Mutating a minibinder against SarZ

The binder covers a mostly helical patch of SarZ, an HTH-type transcriptional regulator from Gammaproteobacteria. The patch brings together the end of one helix, a neighbouring loop and the face of another helix, with leucines lying among polar and charged side chains. The 73-residue binder meets it with helices 1 and 3.

Target sequence: MFKDIPSKSIGLQFWKLYTKWNNAIYLKLEPLGLTHTQFVILATIFWCEKENIIPSQSKISTLTSIDKMTLSKALKKLVEDHLVLKKKSKNDNRMFILNLSESGRNLTRKTISIVEGVDEDFFTVLGVEKKNIFSSLVLSFNNCHL

Starting binder: DEEIDDILLEILENRTKLRKMKKSGKASRAEIRRVARKLSSLLRRAERMSSGSPDRLPAFRSIRRELRRMMRQ

All structures and binding outcomes here come from computer prediction, and none has been measured. Each variant adds one mutation to the working design, meaning the best design so far, and is compared with it.

After S50Y, in binder helix 2, predicted binding is reduced. Neither Ser50 nor the tyrosine makes steady contact with the target. Elsewhere, binder Arg15 gains a salt bridge to target Asp81, binder Ser62 hydrogen bonds to the backbone of target Glu80, and binder Arg19 is no longer near the like-charged target Lys77. These changes look helpful, so the contacts don't explain the drop.

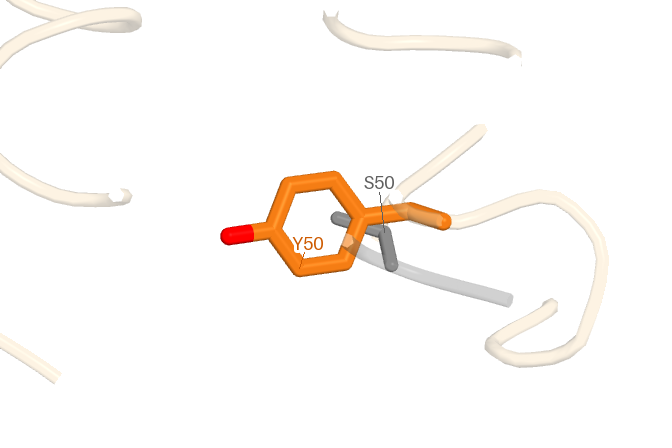
S50Y, with no target residue near enough to draw; in the close-ups the old side chain is gray, the new one orange and target residues blue. Only one of the repeated predictions is pictured each time, with dashes for its possible hydrogen bonds; the text counts only contacts that most of the models share.

R56S, in helix 3, sends predicted binding downward. Arg56 lies against target Glu102, forms a salt bridge with it, and hydrogen bonds to Asn106 and, through its own backbone, to Ser103. Serine hydrogen bonds only to Ser103, while binder Leu8 also settles against that residue. The likely cost is the long, positive side chain that complements Glu102.

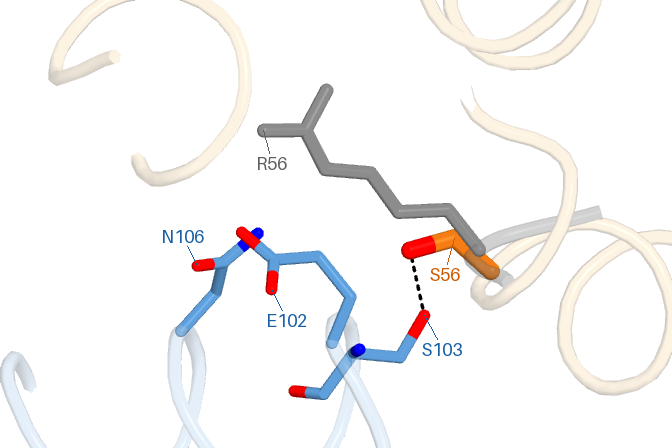
R56S with target Glu102, Ser103 and Asn106.

With D5L, in helix 1, the binder is predicted to grip the target far worse. Asp5 rests against target Asn106 and Lys110, hydrogen bonds to Asn106 and pairs with Arg109. The leucine variant has no reliable docked position, so its contacts can't be read. A larger, greasy side chain may fit poorly among these polar residues.

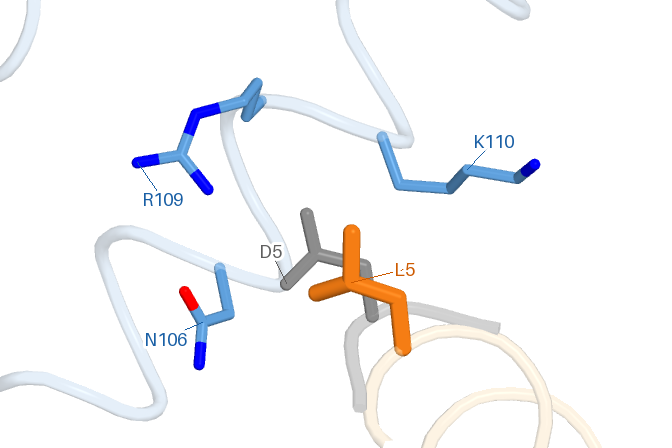
D5L with target Asn106, Arg109 and Lys110.

A59L, in helix 3, is expected to bind more strongly than the working design. Ala59 only grazes target Asp81, His82 and Ser103, whereas leucine packs against Ser103, probably filling space that a methyl group leaves open. Binder Thr16 loses its hydrogen bond to the backbone of target Gly33, and binder Arg19 no longer sits near target Lys77. A59L joins the working design.

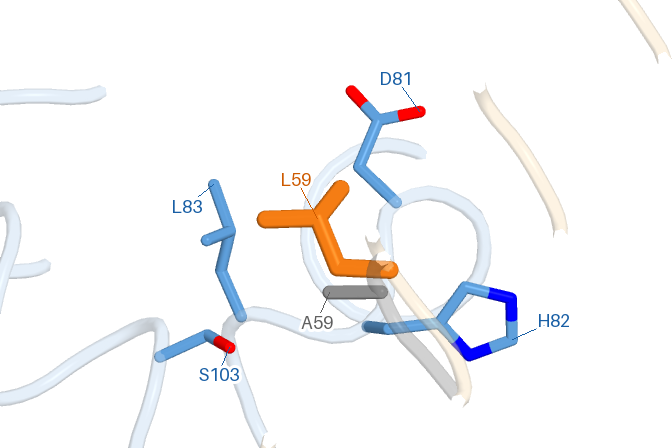
A59L with target Asp81, His82, Leu83 and Ser103.

After S50Y on this new background, computed binding is sharply reduced. Position 50 still has no steady target contact with either side chain. However, binder Leu8 loses its packing against target Asn106, and the backbone of binder Arg56 loses its hydrogen bond to target Ser103. The bulky ring may act indirectly, by shifting how the binder's helices sit.

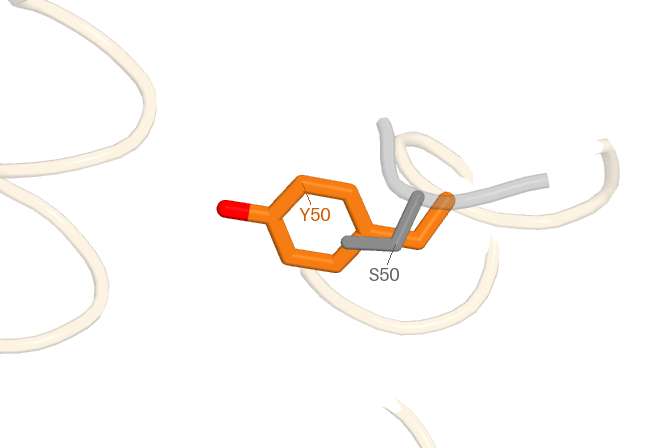
S50Y, with no target residue close enough to be shown.

For D55N, in helix 3, the predicted direction is downward. Asp55 packs against target Glu102, while asparagine only brushes Glu102 and Ser103. Removing one of two neighbouring negative charges sounds attractive, but here the lost packing may matter more than any relief from repulsion.

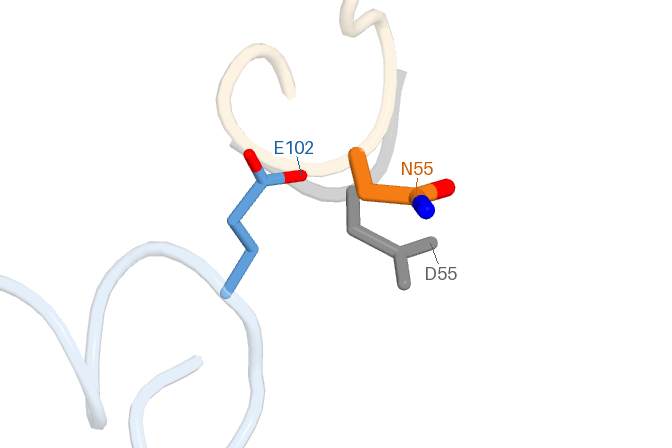
D55N with target Glu102.

With L12V, in helix 1, the modelled grip is worse. Leucine and valine both contact target Leu32 and Leu107, but the surroundings rearrange. Binder Leu9 trades target Lys110 for Ile114, and binder Arg56 loses its backbone hydrogen bond to Ser103. Binder Asp5 gains a hydrogen bond to Asn106, and binder Leu8 gains contact with Ser103. Valine is shorter and less comfortable in a helix, so it plausibly fills this hydrophobic spot less well despite having the same partners.

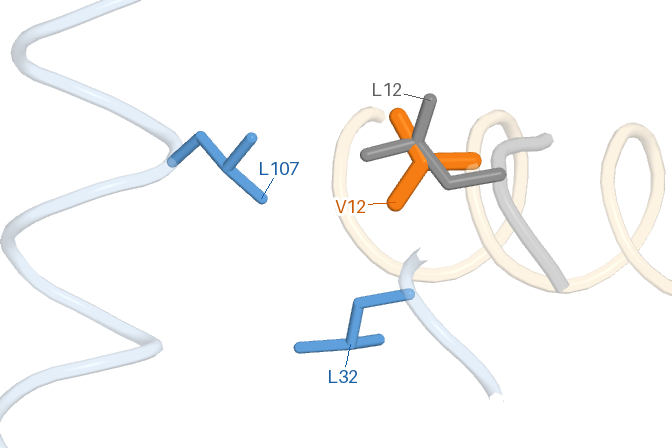
L12V with target Leu32 and Leu107.

T16F, further along helix 1, is predicted to bind more weakly than the working design. Thr16 sits against target Pro31 and hydrogen bonds to its backbone. Phenylalanine packs against Glu30 and Pro31 but cannot make that bond. Binder Lys20 also loses its salt bridge to target Glu30, and binder Glu13 comes away from Leu32. Binder Asp5 and Arg56 gain hydrogen bonds to target Asn106, apparently too little to offset putting a ring where a polar group suits the exposed backbone.

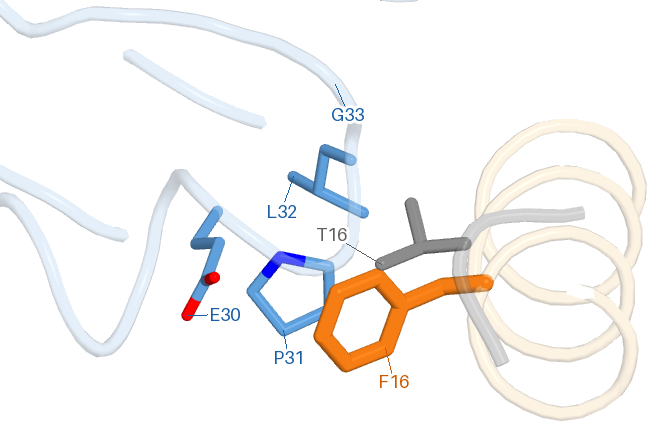
T16F with target Glu30, Pro31, Leu32 and Gly33.

After D5A, predicted binding is improved. Alanine keeps the aspartate's packing against target Asn106 and Lys110 and gives up the salt bridge to Arg109, while binder Leu8 shifts from Asn106 to Ser103. Since leucine fared so badly here, the benefit probably comes from small size rather than from simply removing the charge. Alanine also favors helix formation more than aspartate does. The working design now carries A59L and D5A.

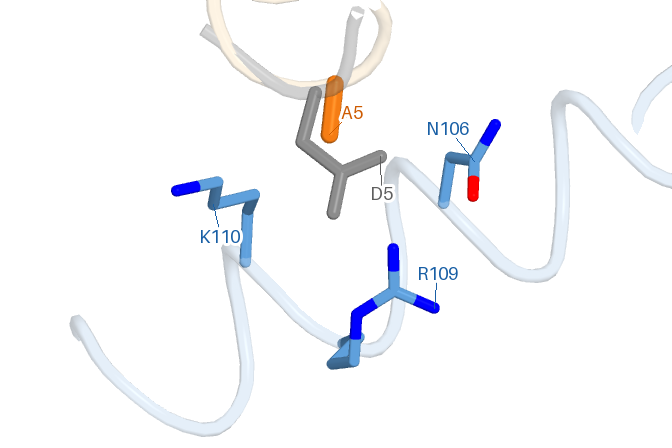
D5A with target Asn106, Arg109 and Lys110.

S50Y, added to this double mutant, moves computed binding downward. Ser50 has no steady partner, but this time the tyrosine reaches target Glu102, and binder Arg56 loses its salt bridge to that same residue. The ring may be displacing a more useful interaction, though that would not account for the losses on the earlier backgrounds, where it makes no steady contact.

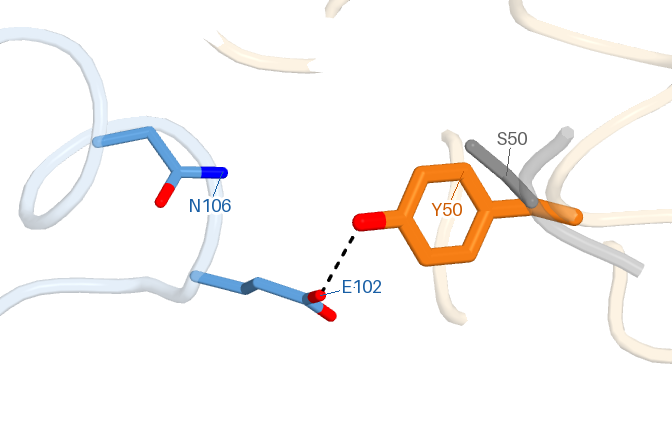
S50Y with target Glu102 and Asn106.

With L8V, in helix 1, the binder is expected to hold the target less well. Leu8 packs against target Ser103 and Leu107, whereas valine only skims Leu107. The simplest reading is that this position needs leucine's reach.

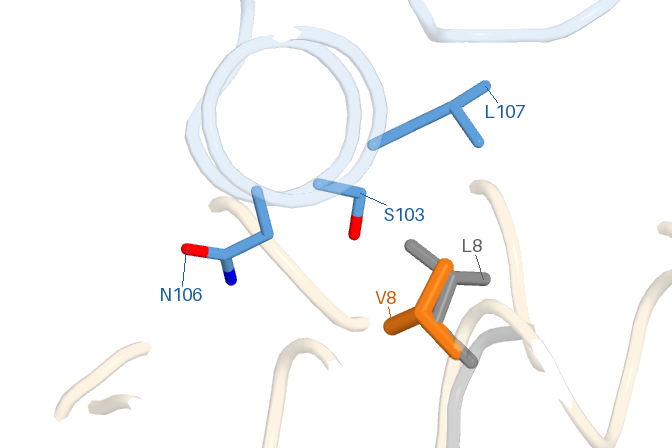
L8V with target Ser103, Asn106 and Leu107.

A5Y is predicted to bind far more weakly than the working design. Tyrosine keeps alanine's contacts with target Asn106 and Lys110, adds Arg109 and hydrogen bonds to Asn106, but binder Leu8 loses contact with Ser103. A large residue here may prop helix 1 away from its best seat. That fits the leucine and alanine results, and it shows that extra contacts at one position need not help the whole interface.

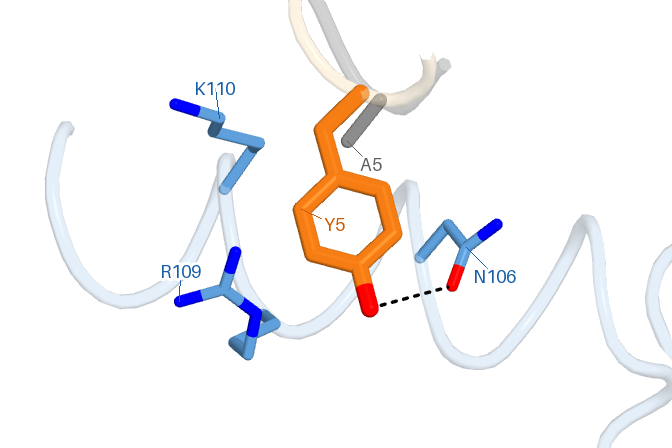
A5Y with target Asn106, Arg109 and Lys110.

After L9W, in helix 1, modelled binding is reduced. Leu9 lies against target Leu32 and Lys110. Tryptophan keeps both, spreads onto Leu107, Thr111 and Ile114, and hydrogen bonds to Thr111, while binder Ile4 picks up target Asn106. Meanwhile, binder Glu2 loses its salt bridge to Lys110 and binder Glu13 loses contact with Leu32. The large ring seems to make room at its neighbours' expense.

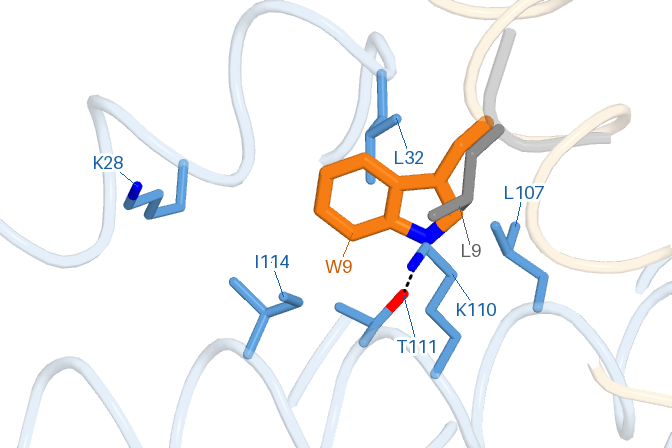
L9W with target Lys28, Leu32, Leu107, Lys110, Thr111 and Ile114.

D1S, at the binder's N-terminus, gives no clear movement in predicted binding. Asp1 has only glancing contact with target Asn106 and Arg109, and serine only with Arg109. This loop position appears to contribute little, and the working design keeps Asp1.

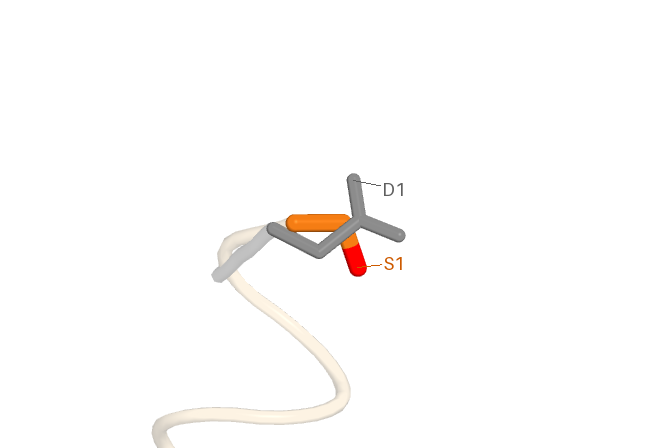
D1S, with no target residue near enough to draw.

With E13M, in helix 1, the computed grip is about the same. Glu13 packs against target Leu32, and methionine contacts both Leu32 and Pro31. Either long side chain can apparently lie across this edge of the site, and the added hydrophobic contact brings no clear gain. Glu13 stays.

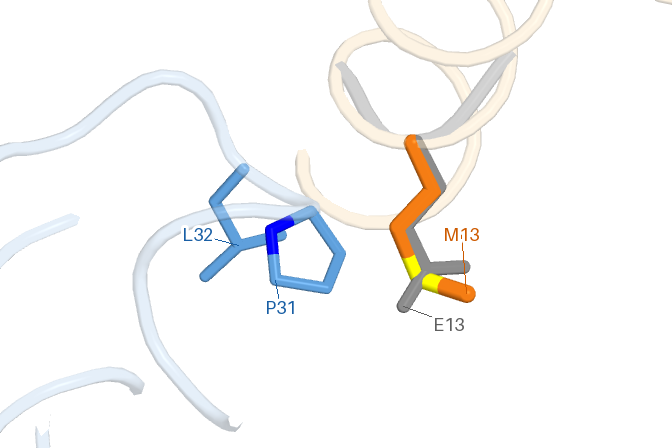
E13M with target Pro31 and Leu32.

L12K is expected to bind far more weakly than the working design. Leu12 nestles against target Leu32 and Leu107, and with lysine there the model finds no dependable placement for the binder. Burying a charge against two leucines is a likely cause. Together with the valine result, this suggests that position 12 needs both hydrophobicity and enough length.

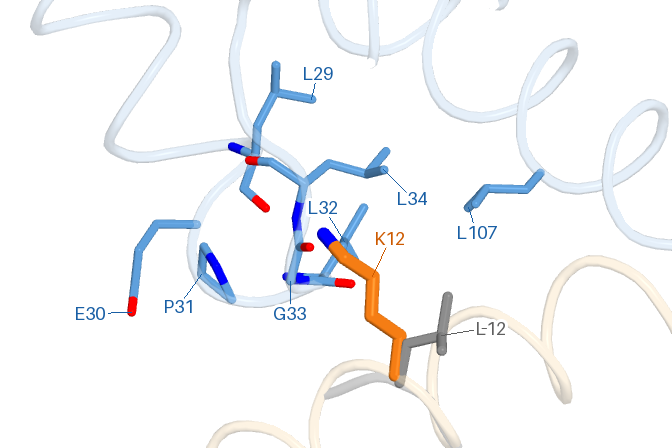
L12K laid onto the earlier design's pose, with target Leu29, Glu30, Pro31, Leu32, Gly33, Leu34 and Leu107.

After T16Q, predicted binding is essentially unchanged. In place of threonine's hydrogen bond to the backbone of target Pro31, glutamine bonds to the backbone and side chain of Glu30, and it packs against Pro31 and Gly33. Unlike phenylalanine, it still offers a hydrogen bond donor, which may be why it is tolerated. Thr16 is retained.

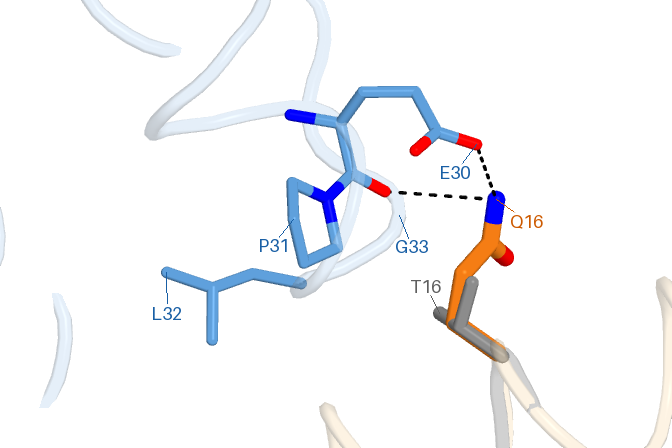
T16Q with target Glu30, Pro31, Leu32 and Gly33.

P58V, in helix 3, shifts modelled binding in neither direction to any clear degree. Proline and valine both rest against target His82, so a compact nonpolar side chain seems sufficient. The working design keeps Pro58.

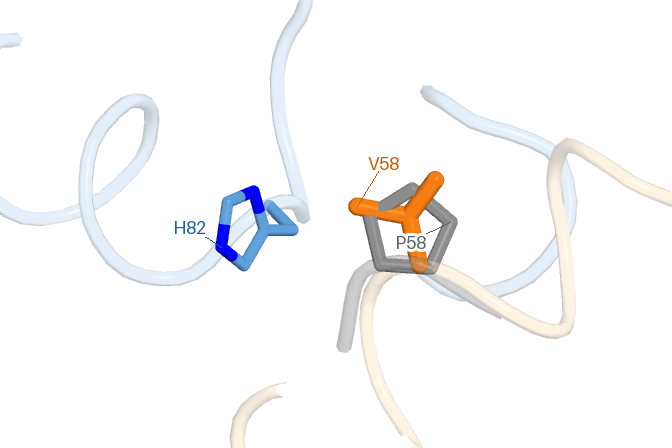
P58V with target His82.

The best design overall is the starting binder with A59L and D5A. It is predicted to bind far better than the start, and its interface is modelled with confidence.

Final binder: DEEIADILLEILENRTKLRKMKKSGKASRAEIRRVARKLSSLLRRAERMSSGSPDRLPLFRSIRRELRRMMRQ

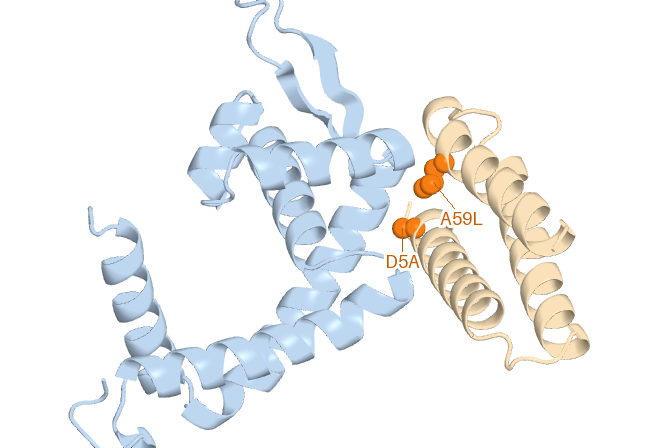
The final complex, with the target pale blue, the binder pale orange and the side chains that differ from the start as orange spheres.

For this target, the predictions favor leucines at binder positions 8, 9 and 12, covering target Leu32 and Leu107, and another at 59 against target Ser103. Position 5 does best with a small alanine beside target Asn106 and Lys110. Around these, the models favor Arg56 paired with target Glu102, aspartate over asparagine at 55, and a hydrogen bond donor such as threonine or glutamine at 16. Binder Glu2 and Asp6 pair with target Lys110, and binder Lys20 with target Glu30, though none of these was mutated directly. Positions 1, 13 and 58 tolerate the substitutions tried. The predictions argue against bulky residues at 5, aromatic rings at 9, 16 and 50, shortening the side chains at 8, 12 or 56, and putting a lysine at 12 against the target's leucines.